Mutational analysis of a minibinder against a cyanobacterial YbjN domain

The binder covers a surface formed by β-strands, neighbouring loops and one helix of a YbjN domain-containing protein from Cyanophyceae. It is a 75-residue minibinder that meets this surface mainly through its first and fourth helices. All structures and binding outcomes described here are computational estimates, and none has been measured.

Target sequence: MKQVLDQVIEFFEKENWQFSKIEDDSALQTAFTSDQGTWLCFAQAVENEATTRFFFYSVFPMKAQDHHLEIAEFITRVNYGLSIGNFEFDFSDGEIRFKTSIDITEDGFGLATIERLVYTNVLMMDRYFLGLMDVFIGKKLPVQAINTVEGSCENMMIPTTYNSPPISST

Starting binder: MTAEDFQQNFIDTVMELMGEGGSDEVFEAIKALDFKKTDPDSDEFEEFLENLVDDETLREQMKSLMKLLNRYFGN

Each mutant is built on, and compared with, the working design, meaning the best found up to that point. Mutations always refer to the binder.

1. E60L+Q61K alters helix 4, where Glu60 grazes target Thr38 and Gln61 packs against target Thr38 and Leu40. The pair seems to hurt predicted binding severely and is dropped. Leu60 remains peripheral, while Lys61 turns to target Pro61 and hydrogen-bonds to its backbone. Leaving the strand residues uncovered may be the cost.

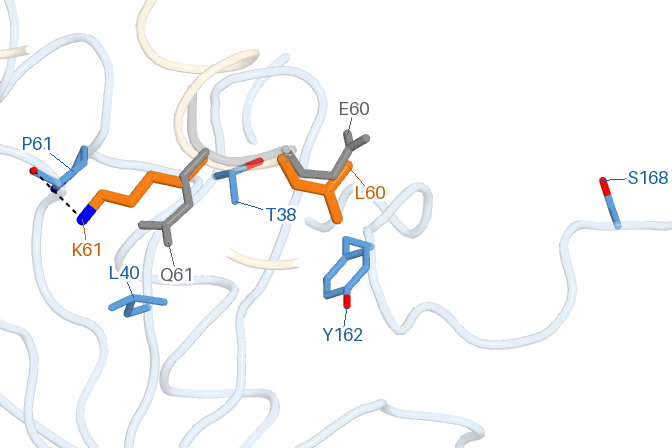
E60L+Q61K near target Thr38, Leu40 and Pro61, with old side chains in gray, new ones in orange and target residues in blue. Each close-up shows one of several predicted models, with close polar atoms joined by dashes; only those that persist from model to model count as bonds in the text.

2. L65F+L68K replaces two helix 4 leucines: Leu65 rests on target Pro61 and Met62, and Leu68 on target Phe129. Predicted binding is far lower, and the starting design stays. The mutant cannot be placed on the target with confidence. A bulky ring and a charge may both be hard to accommodate on this nonpolar surface.

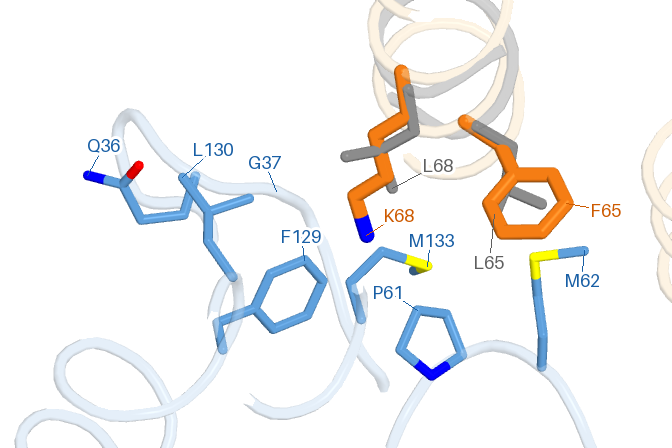
L65F+L68K, overlaid on the earlier pose, with target Pro61, Met62 and Phe129.

3. E56T+E60W changes two helix 4 glutamates that only brush the target, at Ser168 and Thr38 respectively. The change weakens modelled binding and is discarded. Thr56 has no persistent contact and Trp60 hardly reaches target Thr38, although binder Thr57 now meets target Leu40. These contacts do not explain the loss.

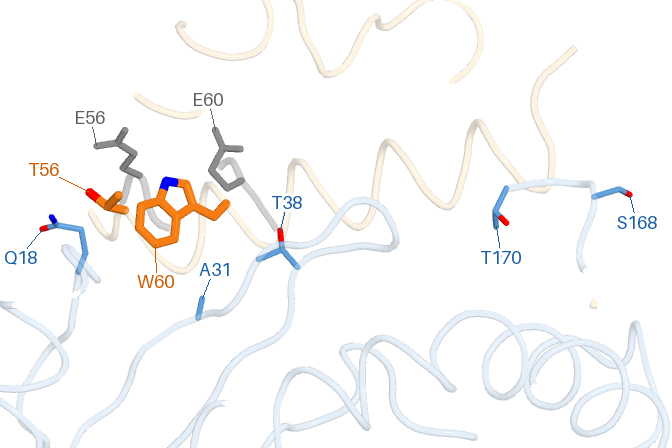
E56T+E60W with target Thr38 and Ser168.

4. Q7M+L17E lies in helix 1, where Gln7 makes no lasting target contact and Leu17 lightly touches target Leu40. The mutant shows a gain in computed affinity and becomes the working design. Met7 stays clear of the target and Glu17 is as marginal as the leucine was, so the interface offers no evident reason.

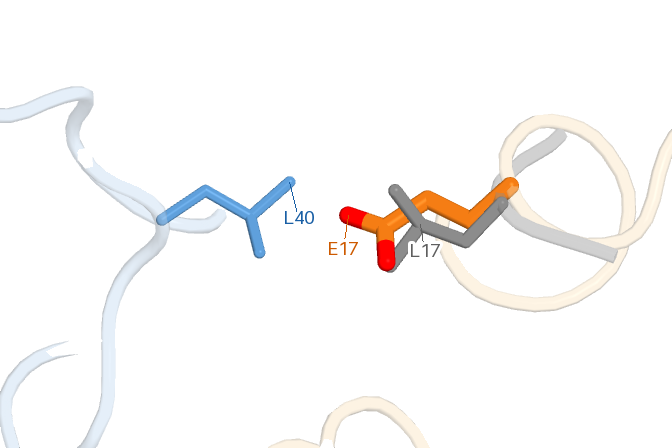
L17E beside target Leu40.

5. E16M+E17K removes two helix 1 acids: Glu16, which forms a salt bridge with target Lys63, and the new Glu17 near target Leu40. This seems to hurt predicted binding, and neither mutation is kept. Met16 packs on target Lys63 and Lys17 on target Leu40, but such packing probably cannot replace the lost charge pair.

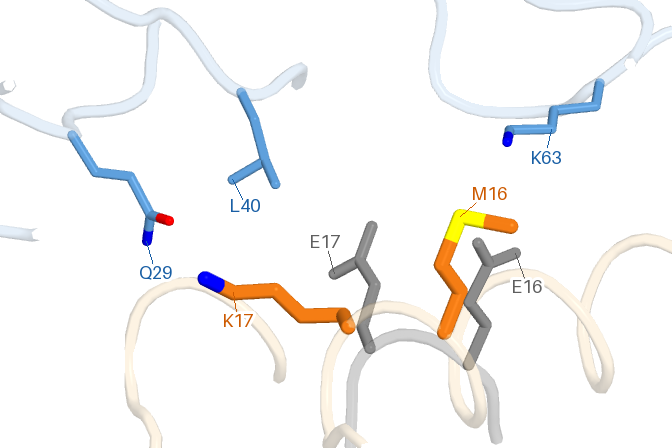
E16M+E17K with target Leu40 and Lys63.

6. F6Q+L68F involves both helices, with Phe6 lying against target Met62 and Ile137 and Leu68 against target Phe129. Modelled binding is much lower, and the mutant is set aside. No reliable arrangement of the complex emerges. Glutamine plausibly deprives the patch of a hydrophobic anchor, though both mutants at position 68 end this way, so Leu68 may matter as well.

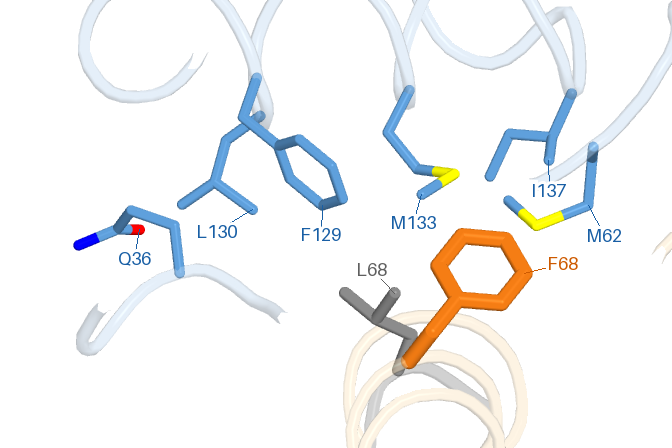
L68F with target Phe129, Leu130 and Met133.

7. M1I+T13F changes the N-terminal Met1, which packs on target Phe136 and Ile137 and shares a backbone hydrogen bond with the latter, and Thr13, which skims target Pro61 and Met62 from helix 1. The change is predicted to hurt binding badly and is rejected. Ile1 preserves the methionine's contacts, and Phe13 presses on target Pro61. The ring may be too large here, although the contacts alone do not establish this.

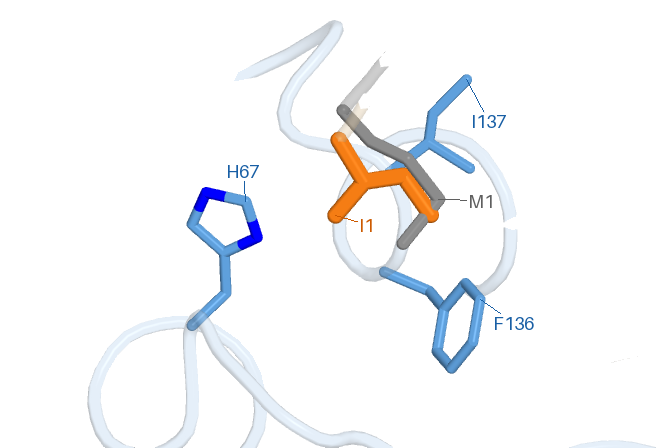
M1I with target Phe136 and Ile137.

8. F6Y+S64A adds a hydroxyl to Phe6, next to target Met62 and Ile137, and removes one from Ser64, which packs on target Gly37 and Thr38 and hydrogen-bonds to the Thr38 backbone. The mutant shows a loss in computed affinity and is not retained. Tyr6 exchanges target Ile137 for Met133, while Ala64 keeps only the Thr38 packing. The missing hydrogen bond or the more polar ring could be responsible.

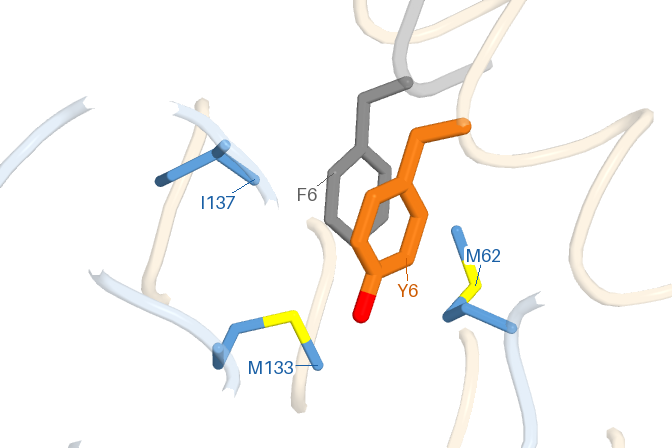
F6Y with target Met62, Met133 and Ile137.

9. F10L+S64D combines a mutation of Phe10, a helix 1 residue just touching target Met62, with another replacement of the hydrogen-bonding Ser64. The pair seems to matter little for predicted binding, so the working design is unchanged. Leu10 remains marginal. Asp64 bonds to both the backbone and side chain of target Thr38, which also gains contacts from binder Glu60 and Gln61. The serine's polar role appears to be preserved without net benefit.

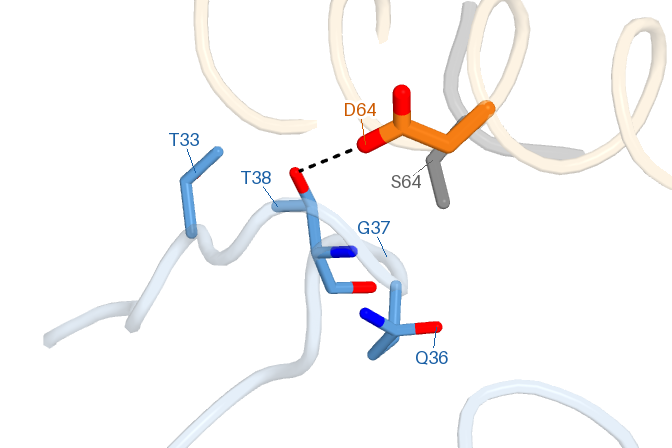
S64D with target Gly37 and Thr38.

10. M1L+R71I replaces Met1, on target Phe136 and Ile137, and Arg71, which at this stage barely reaches target Leu130 from helix 4. Expected binding is lower, and the pair is dropped. Leu1 reproduces the methionine's contacts, Ile71 loses touch with the target, and binder Gln61 picks up target Pro61. Such small differences leave the cause uncertain.

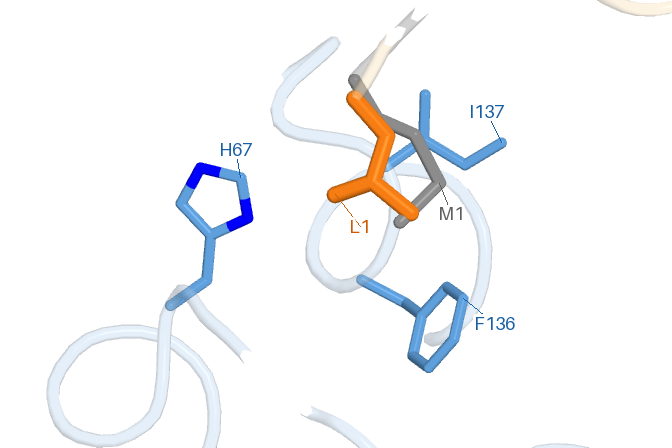
M1L with target Phe136 and Ile137.

11. G21D+S64H alters Gly21, a loop residue with no steady target contact, and Ser64, beside target Gly37 and Thr38. The change helps modelled binding, and both mutations are carried forward. Asp21 stays off the target, whereas His64 hydrogen-bonds to the backbone of target Gln36 and Thr38 and packs on Gly37 and Phe129. Binder Phe6 and Phe10 gain packing, while Leu65 loses its contacts and Met1 its backbone bond. Histidine, being both polar and aromatic, is the likelier contributor, though it is not tested alone.

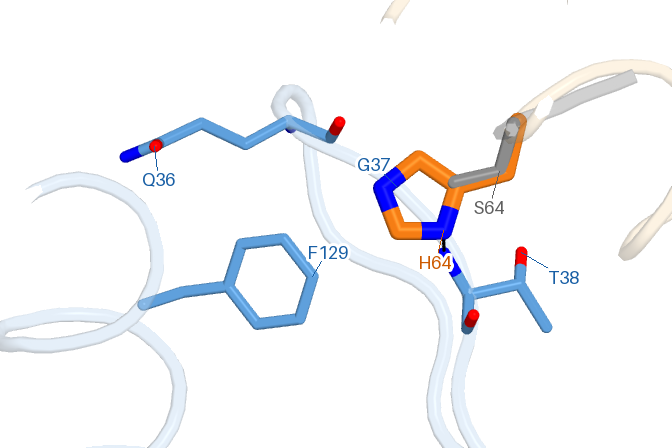
S64H with target Gln36, Gly37, Thr38 and Phe129.

12. V14W+Y72F enlarges Val14, which sits on target Pro61, and removes the hydroxyl of Tyr72, which packs on target Met133, Ile137 and Lys139 and hydrogen-bonds to Asp134. The mutant suffers a large loss in predicted affinity and is discarded. Trp14 moves to target Leu40. Phe72 keeps nonpolar contacts but loses target Asp134 and Lys139, and binder His64 no longer bonds to target Gln36. Crowding at position 14 and the lost hydrogen bonds are both plausible causes.

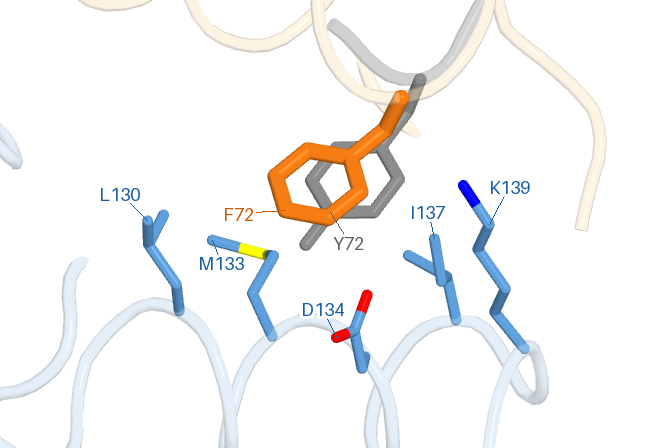
Y72F with target Met133, Asp134, Ile137 and Lys139.

13. E17L+Q61L replaces Glu17, which now lies on target Val59 near the like charge of target Glu95, and Gln61, which rests on target Thr38. The pair seems to help computed binding and enters the working design. Leu17 packs on target Leu40, Phe42 and Val59, and Leu61 on target Thr38, Trp39 and Leu40. Together they probably bury the nonpolar strand surface and relieve repulsion. Since Leu17 was earlier given up in an improved mutant, its value may depend on its neighbours.

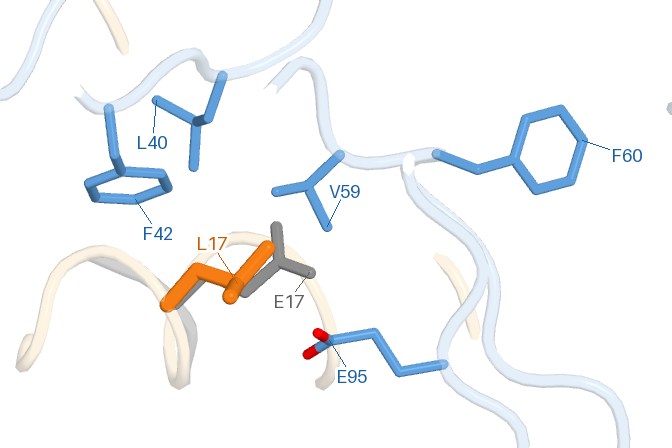
E17L with target Leu40, Phe42, Val59 and Glu95.

14. L17W+Y72A enlarges Leu17, on target Leu40, Phe42 and Val59, and truncates Tyr72, the partner of target Met133, Asp134, Ile137 and Lys139. Predicted binding is far lower, and neither mutation is adopted. Trp17 retains only target Leu40, and Ala72 scarcely touches target Ile137. The binder shifts, with Phe10 and Thr13 leaving target Pro61, which suggests that anchoring suffers at both ends of the interface.

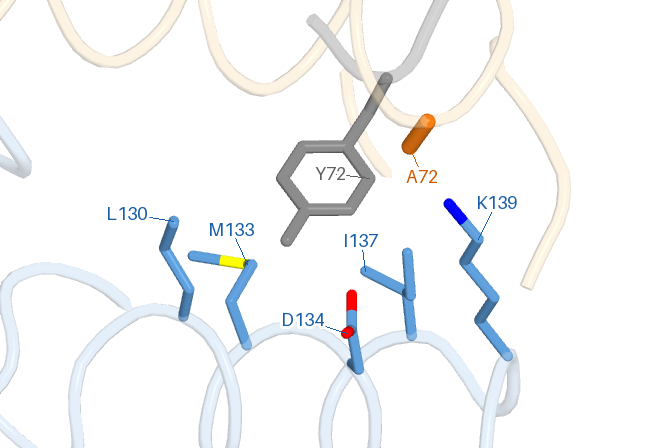
Y72A with target Met133, Asp134, Ile137 and Lys139.

15. F6M+F10W exchanges two helix 1 rings: Phe6, on target Met62, Met133 and Ile137, and Phe10, on target Pro61 and Met62. The change sharply weakens modelled binding, so the working design stands. Met6 loses target Ile137, Trp10 makes no stable contact, and binder Thr13 and Val14 come away from target Pro61. Although Met1 and Leu65 regain contacts, the tryptophan may be too bulky for helix 1 to sit against the target loop.

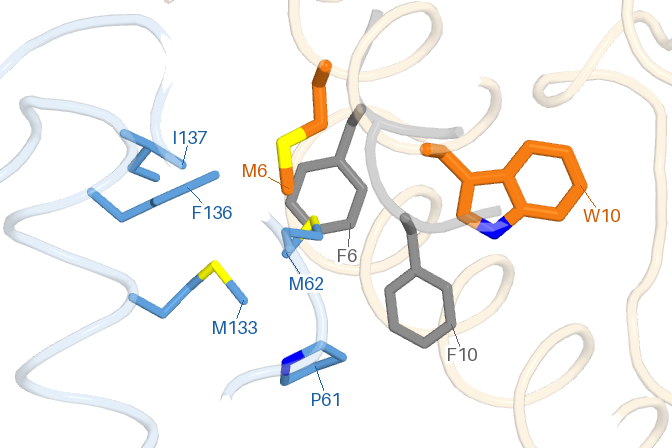
F6M+F10W with target Pro61, Met62, Met133 and Ile137.

The best design overall is mutant 13, which differs from the start by Q7M+G21D+Q61L+S64H, with position 17 restored to leucine. Its interface is modelled with confidence, and it is predicted to bind far better than the starting design.

Final binder: MTAEDFMQNFIDTVMELMGEDGSDEVFEAIKALDFKKTDPDSDEFEEFLENLVDDETLRELMKHLMKLLNRYFGN

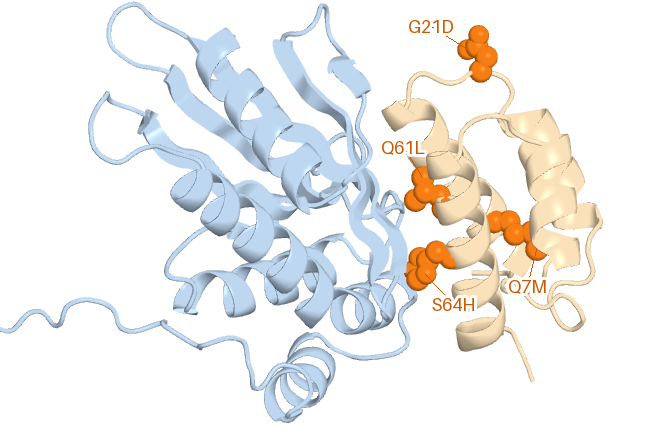
The final complex, with the target in pale blue, the binder in pale orange and side chains that differ from the start as orange spheres.

The predictions favor nonpolar side chains of closely matched size, held in place by a few polar contacts, although paired mutations leave individual contributions uncertain. Binder Phe6, Phe10, Thr13 and Val14 cover the target's Pro61–Met62 loop, with Phe6 extending to target Met133 and Ile137. Leucines at binder positions 17 and 61 suit the strands around target Leu40, and Leu68 suits target Phe129. The favored polar contacts are binder Glu16 with target Lys63, binder His64 with the backbone around target Gln36, and binder Tyr72 with target Asp134. The models argue against large aromatics at binder positions 13, 14 and 17, tryptophan at 10, lysine at 61 or 68, and replacement of Phe6 or Tyr72.